# Minibinder designs against Cupin type-2 domain-containing protein

The target is Cupin type-2 domain-containing protein from *Verticillium longisporum*.

Target sequence: MPLRGPVSVTAYKKSTAEIVQIGPMTGYIYEDGSHTDTRVGCATLEIPPGVKGPPMHWHRFHDELFFIVKGTVRFSTPEGDTDLQAGELMVVPPRAVHTFSNPSETEGAEFYMTATPGYYIDYFRMLGKITADRAKLTTAETEHLMALFGTYPPEVESEP

Starting binder: MLTETEKFKLDNPELAKAEEEVEAEIDEAIENGSIFEFSSPSVKEKALEKFIDYLKKNGKIKD

Predicted structure:
């Protein structure tokens, strides 16, 4: 492989970030992998008071790190719930069933997340398009989209 | 009786094939231990384009 010289750094600011609405939540896409040879992508997600995230799901290939920036985020797994505050972090490796929500009825929450590899950021863009167009997908359509991003409901088991 | 997902795949064989191709790419990445090979956009991008076209044709999303 030929040597590659140094590359430039890239700064992201929330004021100019790509914004996607995902239902009632606001996502800010920072790195979609285009500057990292798809090794990592990252975004933030603002979760209004009382809002529940997606149904429980798992990923077969990418890891996710969730660093809490503001408020409280509840992570739910088959083993139970874990509430994390600003400054705390959740690690979600492949095949870990999880979801998240904001358990506060009065305070907003926000997490910063990374996905490794970063292909998963495009899923947020699709959810943004669905929200913007007020699309109503069937269960089958939703599961197809999820599968294109290696993402499955808990009823699907991965073969070894 | 077919499940909703089985009916969807039977009715949309091109989408079902695209999903299988993405799954095969993921399988290769896992087997080979290379996270960067899955990050190739060509297979996933083509599959996503087909699904976007399907959603437009069915009036689910706009241009």
């Amino acid at each position: 492989m030929p040597l590659r010289g140094p590359v430039s750094v890239t700064a992201y600011k929330k004021s100019t970030a790509e914004i996607v609405q995902i239902g009632p939540m606001t996502g800010y896409i920072y790195e979609d992998g285009s500057h990292t040879d798809t090794r990592v992508g990252c975004a933030t997600l603002e979760i209004p008071p009382g809002v529940k995230g997606p149904p429980m799901h798992w990923h077969r290939f990418h890891d996710e790190l969730f660093f809490i920036v503001k408020g409280t985020v509840r992570f739910s797994t088959p083993e139970g719930d874990t509430d994390l505050q600003a400054g705390e972090l959740m690690v979600v490796p492949p095949r870990a069933v999880h979801t998240f929500s904001n358990p506060s009825e009065t305070e907003g929450a926000e997490f910063y997340m990374t996905a490794t590899p970063g292909y998963y950021i495009d899923y947020f863009r699709m959810l943004g398009k669905i929200t913007a167009d007020r699309a109503k997908l069937t269960t089958a359509e939703t599961e197809h989209l999820m599968a294109l991003f290696g993402t499955y409901p808990p009823e699907v088991e991965s073969e070894p | 009786m077919l499940t909703e997902t089985e009916k969807f795949k039977l009715d949309n064989p091109e989408l079902a094939k695209a999903e299988e191709e993405v799954e095969a790419e993921i399988d290769e990445a896992i087997e080979n231990g290379s996270i960067f090979e899955f990050s190739s956009p060509s297979v996933k991008e083509k599959a996503l384009e087909k699904f976007i076209d399907y959603l437009k044709k069915n009036g689910k999303i706009k241009d």

All structures and binding changes here are computational predictions, not measurements.

## L15S/K60F

Once L15S/K60F is made, the binder is predicted to grip far more loosely than the starting design, which remains the running best. Binder Lys60 forms a salt bridge with target Glu141 and a hydrogen bond to the Lys136 backbone. Phenylalanine trades these for packing against target Lys136 and Leu137 and a backbone bond to Thr131, while nearby binder residues lose contacts. Position 15 only grazes the target either way, but its contribution cannot be separated.

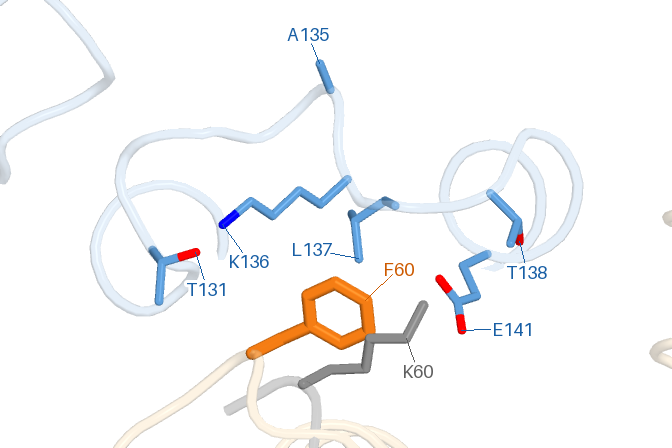
K60F near target Lys136, Leu137 and Glu141, with the old side chain gray, the new one orange and target residues blue. In every panel, a dashed line is a polar contact in that particular model; the text follows the consensus of the predictions, so the two can differ.

## F51S/D63N

The predicted effect of F51S/D63N is that binding gets weaker. Phe51, in binder helix 3, lies against target Glu141, His144 and Leu145. Serine offers only a hydrogen bond to His144, probably a poor exchange for the ring's surface. The binder's last residue also loses a faint contact with target Lys129.

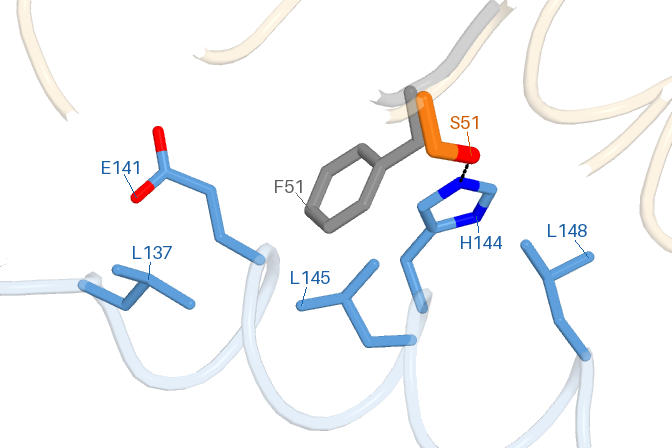
F51S beside target Glu141, His144 and Leu145.

## E4S

Relative to the running best, E4S gives a binder predicted to be equivalent, and it is not kept. Glu4, in binder helix 1, rests on target Ala140, which serine hardly reaches. That contact appears to matter little.

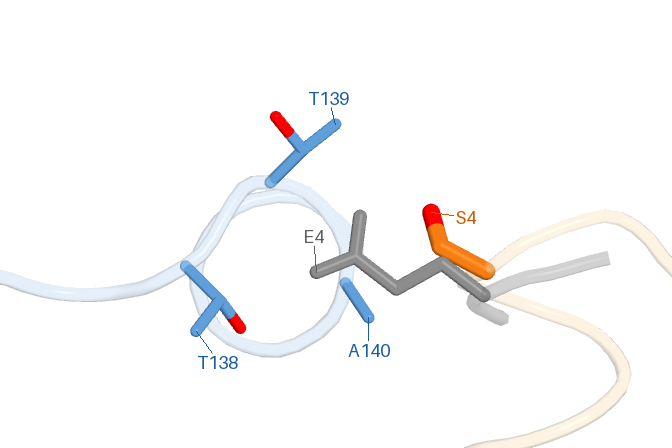
E4S beside target Thr138, Thr139 and Ala140.

## T5Q

With T5Q, the binder is expected to hold about as tightly as the running best, so Thr5 stays. Both side chains hydrogen-bond from helix 1 to target Glu143, and glutamine's extra packing there brings no evident gain.

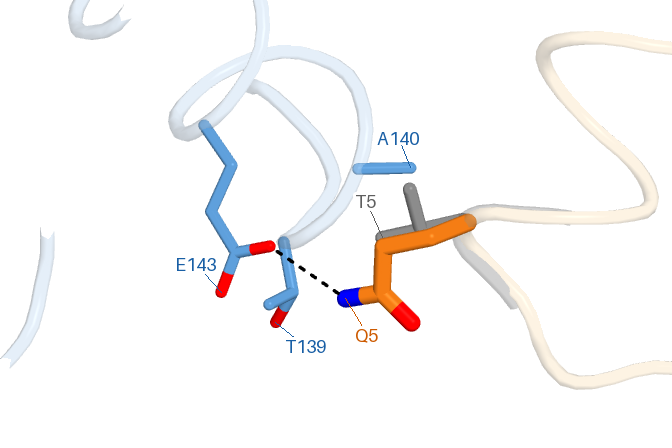
T5Q near target Thr139, Ala140 and Glu143.

## D27L

D27L leaves predicted binding neither stronger nor weaker and is set aside. Binder helix 2 loses the salt bridge from Asp27 to target Arg60. Binder Glu23 pairs with that arginine instead, giving up target Tyr152, and binder Ile30 also packs against the arginine, which may compensate.

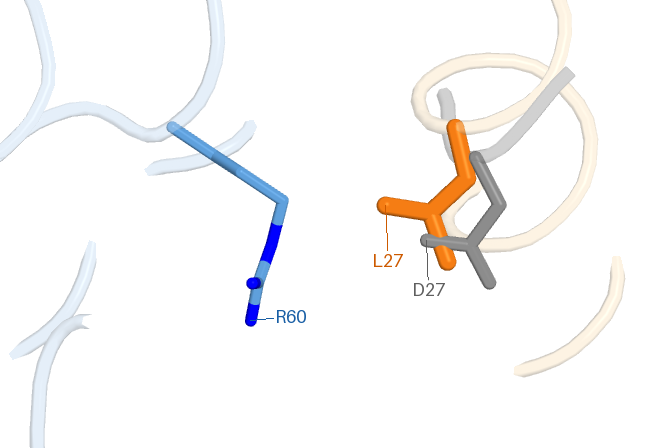
D27L next to target Arg60.

## K44R

K44R is predicted to make a better binder, and this design becomes the running best. Lys44, in binder helix 3, forms a salt bridge with target Asp122 and touches Phe149. Arginine keeps both and also reaches target Tyr119 and Leu148. Its longer side chain and flat, charged tip plausibly suit a patch where aromatic rings adjoin an acid.

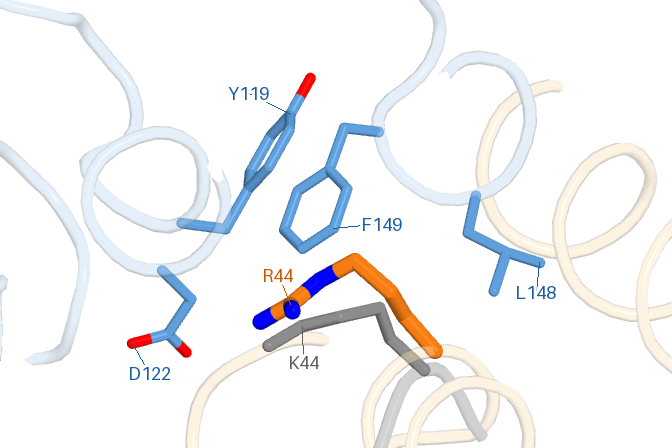
K44R among target Tyr119, Asp122, Leu148 and Phe149.

## I30L/F51I

Once I30L/F51I is made, the predicted grip is looser than that of the running best. Binder Leu30 keeps target Phe61 and adds Arg60, but binder Ile51 retains only His144 from the ring's former partners. Other packing along helices 2 and 3 also falls away. Shrinking position 51 is again a likely cause, though it is not tested alone.

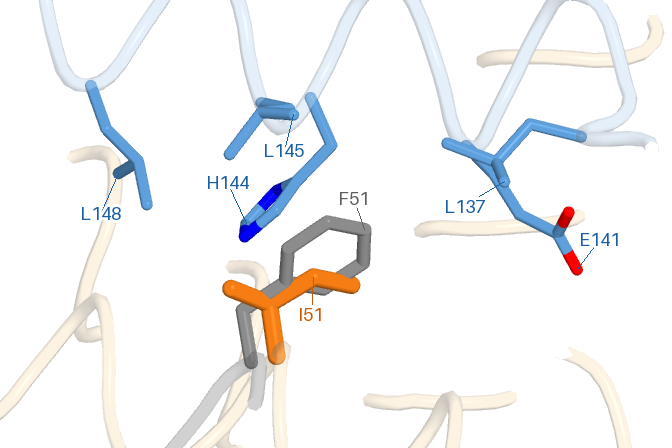
F51I beside target Glu141, His144 and Leu145.

## K60T

K60T is predicted to leave binding about unchanged, and Lys60 stays. Threonine gives up the lysine's polar bonds and leans on target Leu137, while binder Asn58 gains a hydrogen bond to target Glu141. The salt bridge thus seems dispensable, at least when another polar group steps in.

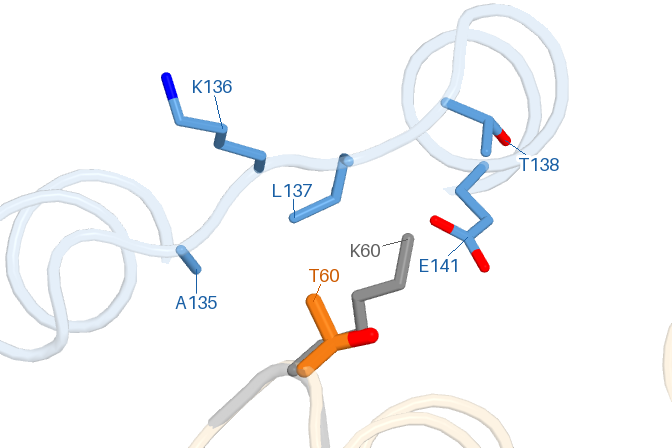
K60T near target Lys136, Leu137 and Glu141.

## V22S/F38I

Relative to the running best, V22S/F38I is expected to yield a poorer binder. Val22, in binder helix 2, covers target Leu148, which the small, polar serine scarcely meets. In the binder's following loop, Phe38 touches target Thr38, whereas isoleucine finds no stable partner. Either loss of packing could explain the decline.

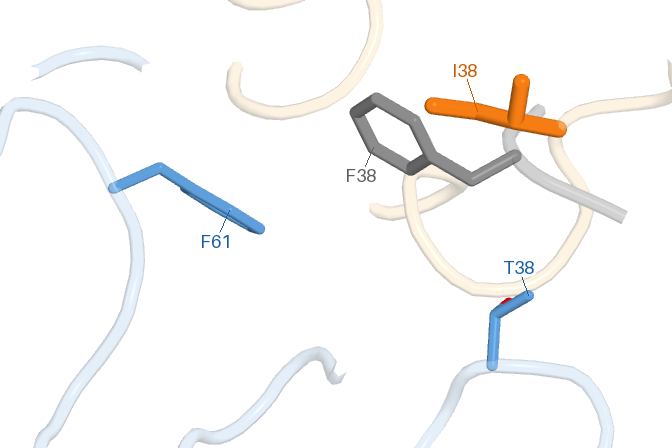
F38I near target Thr38 and Phe61.

## E23K/I52R

With E23K/I52R, the binder is predicted to grip more tightly, and both replacements join K44R in the running best. Binder Glu23 has a backbone hydrogen bond with target Arg60, whereas Lys23 puts a positive charge near that arginine, normally a penalty. Binder Arg52 lies against target Met126, as isoleucine does, and binder Asp63 gains a backbone hydrogen bond with target Lys129. These contacts do not clearly explain the gain or show which replacement supplies it.

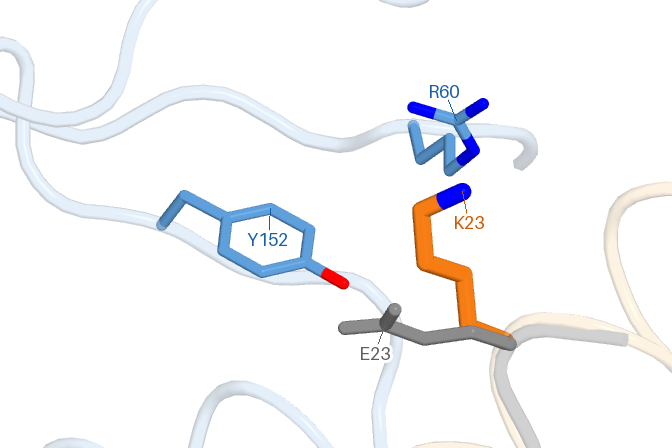
E23K beside target Arg60 and Tyr152.

## E37G/R44Y

The expected effect of E37G/R44Y is that binding gets much weaker. Binder Tyr44 keeps target Tyr119 and Phe149 and hydrogen-bonds to Asp122, but both it and binder Ala47 lose touch with target Leu148. Gly37 gives up the binder loop's contact with target Met1. Lost packing, lost positive charge and a floppier loop may all contribute.

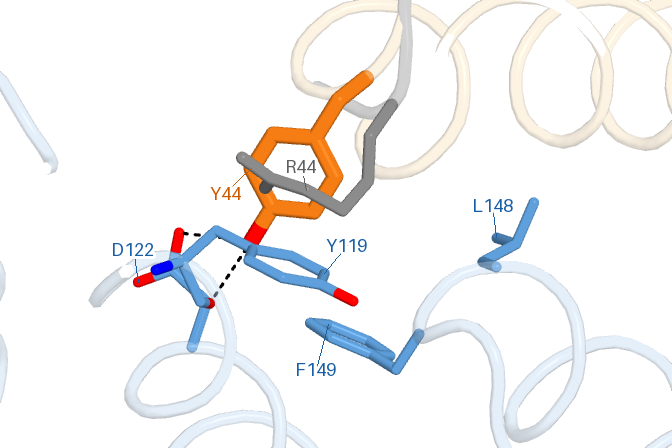
R44Y among target Tyr119, Asp122, Leu148 and Phe149.

## Y54F

Y54F is predicted to make a poorer binder than the running best. The ring in binder helix 3 still rests against target Glu141, but without its hydroxyl it cannot hydrogen-bond to the carboxylate. Although some packing shifts elsewhere, this lone replacement suggests that the bond matters.

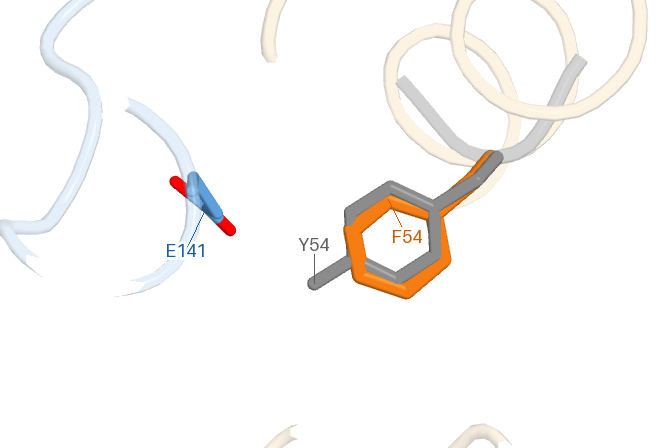
Y54F next to target Glu141.

## F8A/L15A

Once F8A/L15A is made, the modelled grip is far looser. Phe8, in binder helix 1, spans target Ala140, Glu141 and His144, while binder Leu15 only brushes His144. Neither alanine keeps a lasting contact, and binder Glu19 loses its hydrogen bond to that histidine. The missing ring is the more visible loss, though Leu15 might support the binder's fold.

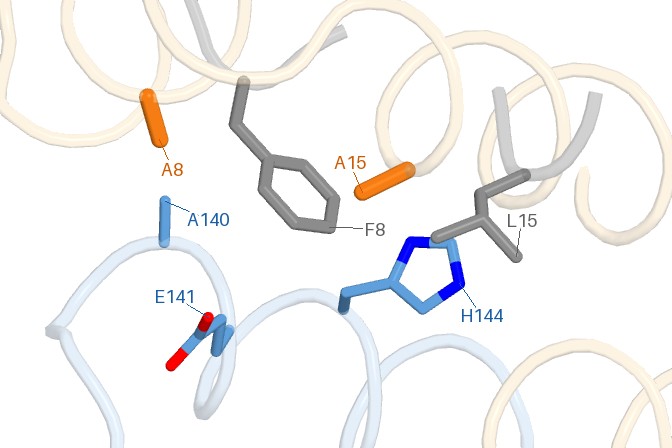
F8A/L15A near target Ala140, Glu141 and His144.

## F51Y/Y54I

F51Y/Y54I is expected to weaken binding greatly. Binder Tyr51 preserves the phenylalanine's contacts, adds target Met126 and hydrogen-bonds to the Glu141 backbone. Binder Ile54, however, loses both packing and hydrogen bonding with target Glu141. A cost at position 54 would agree with Y54F, but the new hydroxyl at 51 could also be unfavorable.

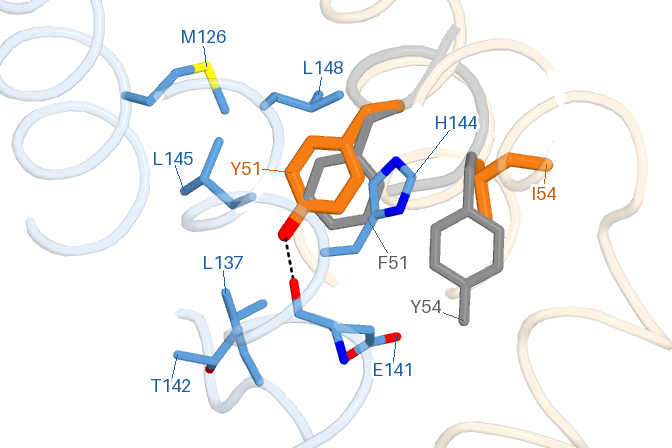
F51Y/Y54I among target Met126, Glu141, His144 and Leu145.

## A29L/K60L

Relative to the running best, A29L/K60L is predicted to make a far poorer binder. Binder Leu29 meets target Phe61 just as alanine does, while Leu60 exchanges the lysine's polar bonds for contact with target Ala135. Since K60T is tolerated, losing those bonds is an incomplete explanation. The lack of a substitute partner for target Glu141, or crowding at binder position 29, may matter.

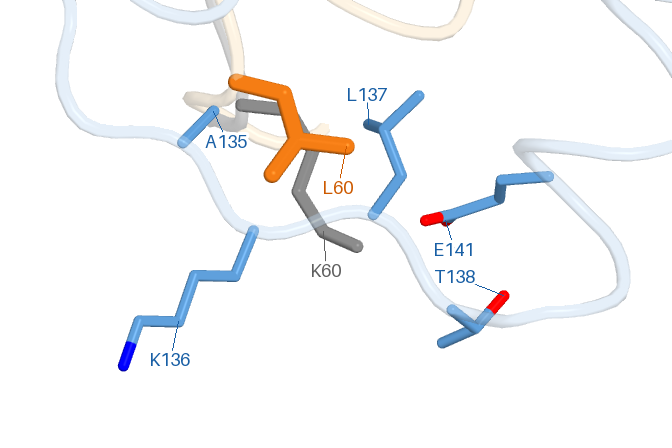
K60L near target Ala135, Lys136 and Glu141.

## L55A/K62P

With L55A/K62P, the binder is predicted to hold much more loosely. Ala55, in binder helix 3, falls short of target Leu137. In the binder's tail, Pro62 loses the backbone hydrogen bonds to target Lys129 and Asp133, and neighboring Asp63 loses its own to Lys129. Proline's rigidity and missing amide hydrogen probably suit this stretch poorly, though either replacement could be costly.

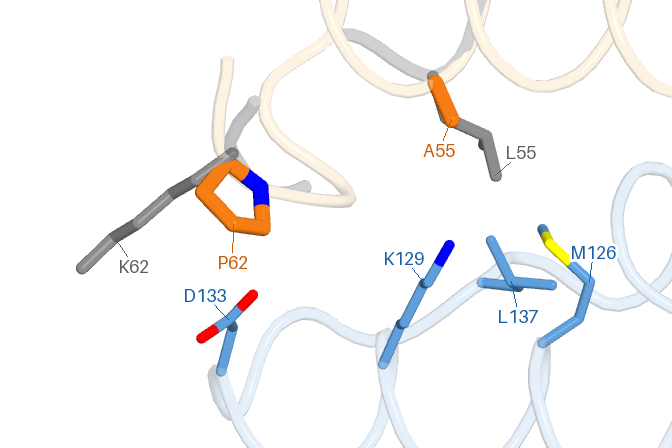
L55A/K62P near target Lys129, Asp133 and Leu137.

## E23K/K44R/I52R

The best design overall carries E23K/K44R/I52R. It is predicted to bind far better than the starting design, with a confidently modelled interface.

Final binder: MLTETEKFKLDNPELAKAEEEVKAEIDEAIENGSIFEFSSPSVREKALEKFRDYLKKNGKIKD

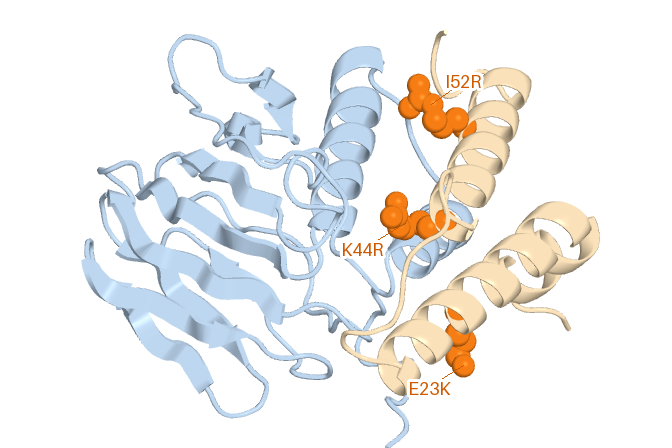
The final complex, with the target pale blue, the binder pale orange and the E23K/K44R/I52R side chains as orange spheres.

## What the target wants from a binder

The predictions favor aromatic side chains along the target helix bearing Glu141 and His144: binder Phe8 and Phe51 for packing, and Tyr54 for its hydroxyl. Arginine is favored at binder position 44, against target Tyr119, Leu148 and Phe149. Binder Lys23 and Arg52 help as a pair, for unclear reasons. Paired replacements also support keeping hydrophobic binder Val22, Phe38 and Leu55, and a tail whose backbone can bond to target Lys129 and Asp133.

Binder positions 4, 5 and 27 tolerate the replacements tried, and position 60 accepts lysine or threonine. The predictions disfavor removing the Tyr54 hydroxyl. They also disfavor designs that shrink the interface aromatics, put large hydrophobic residues at 60, combine Gly37 with Tyr44, or place proline at 62, although these cautions all rest on paired replacements.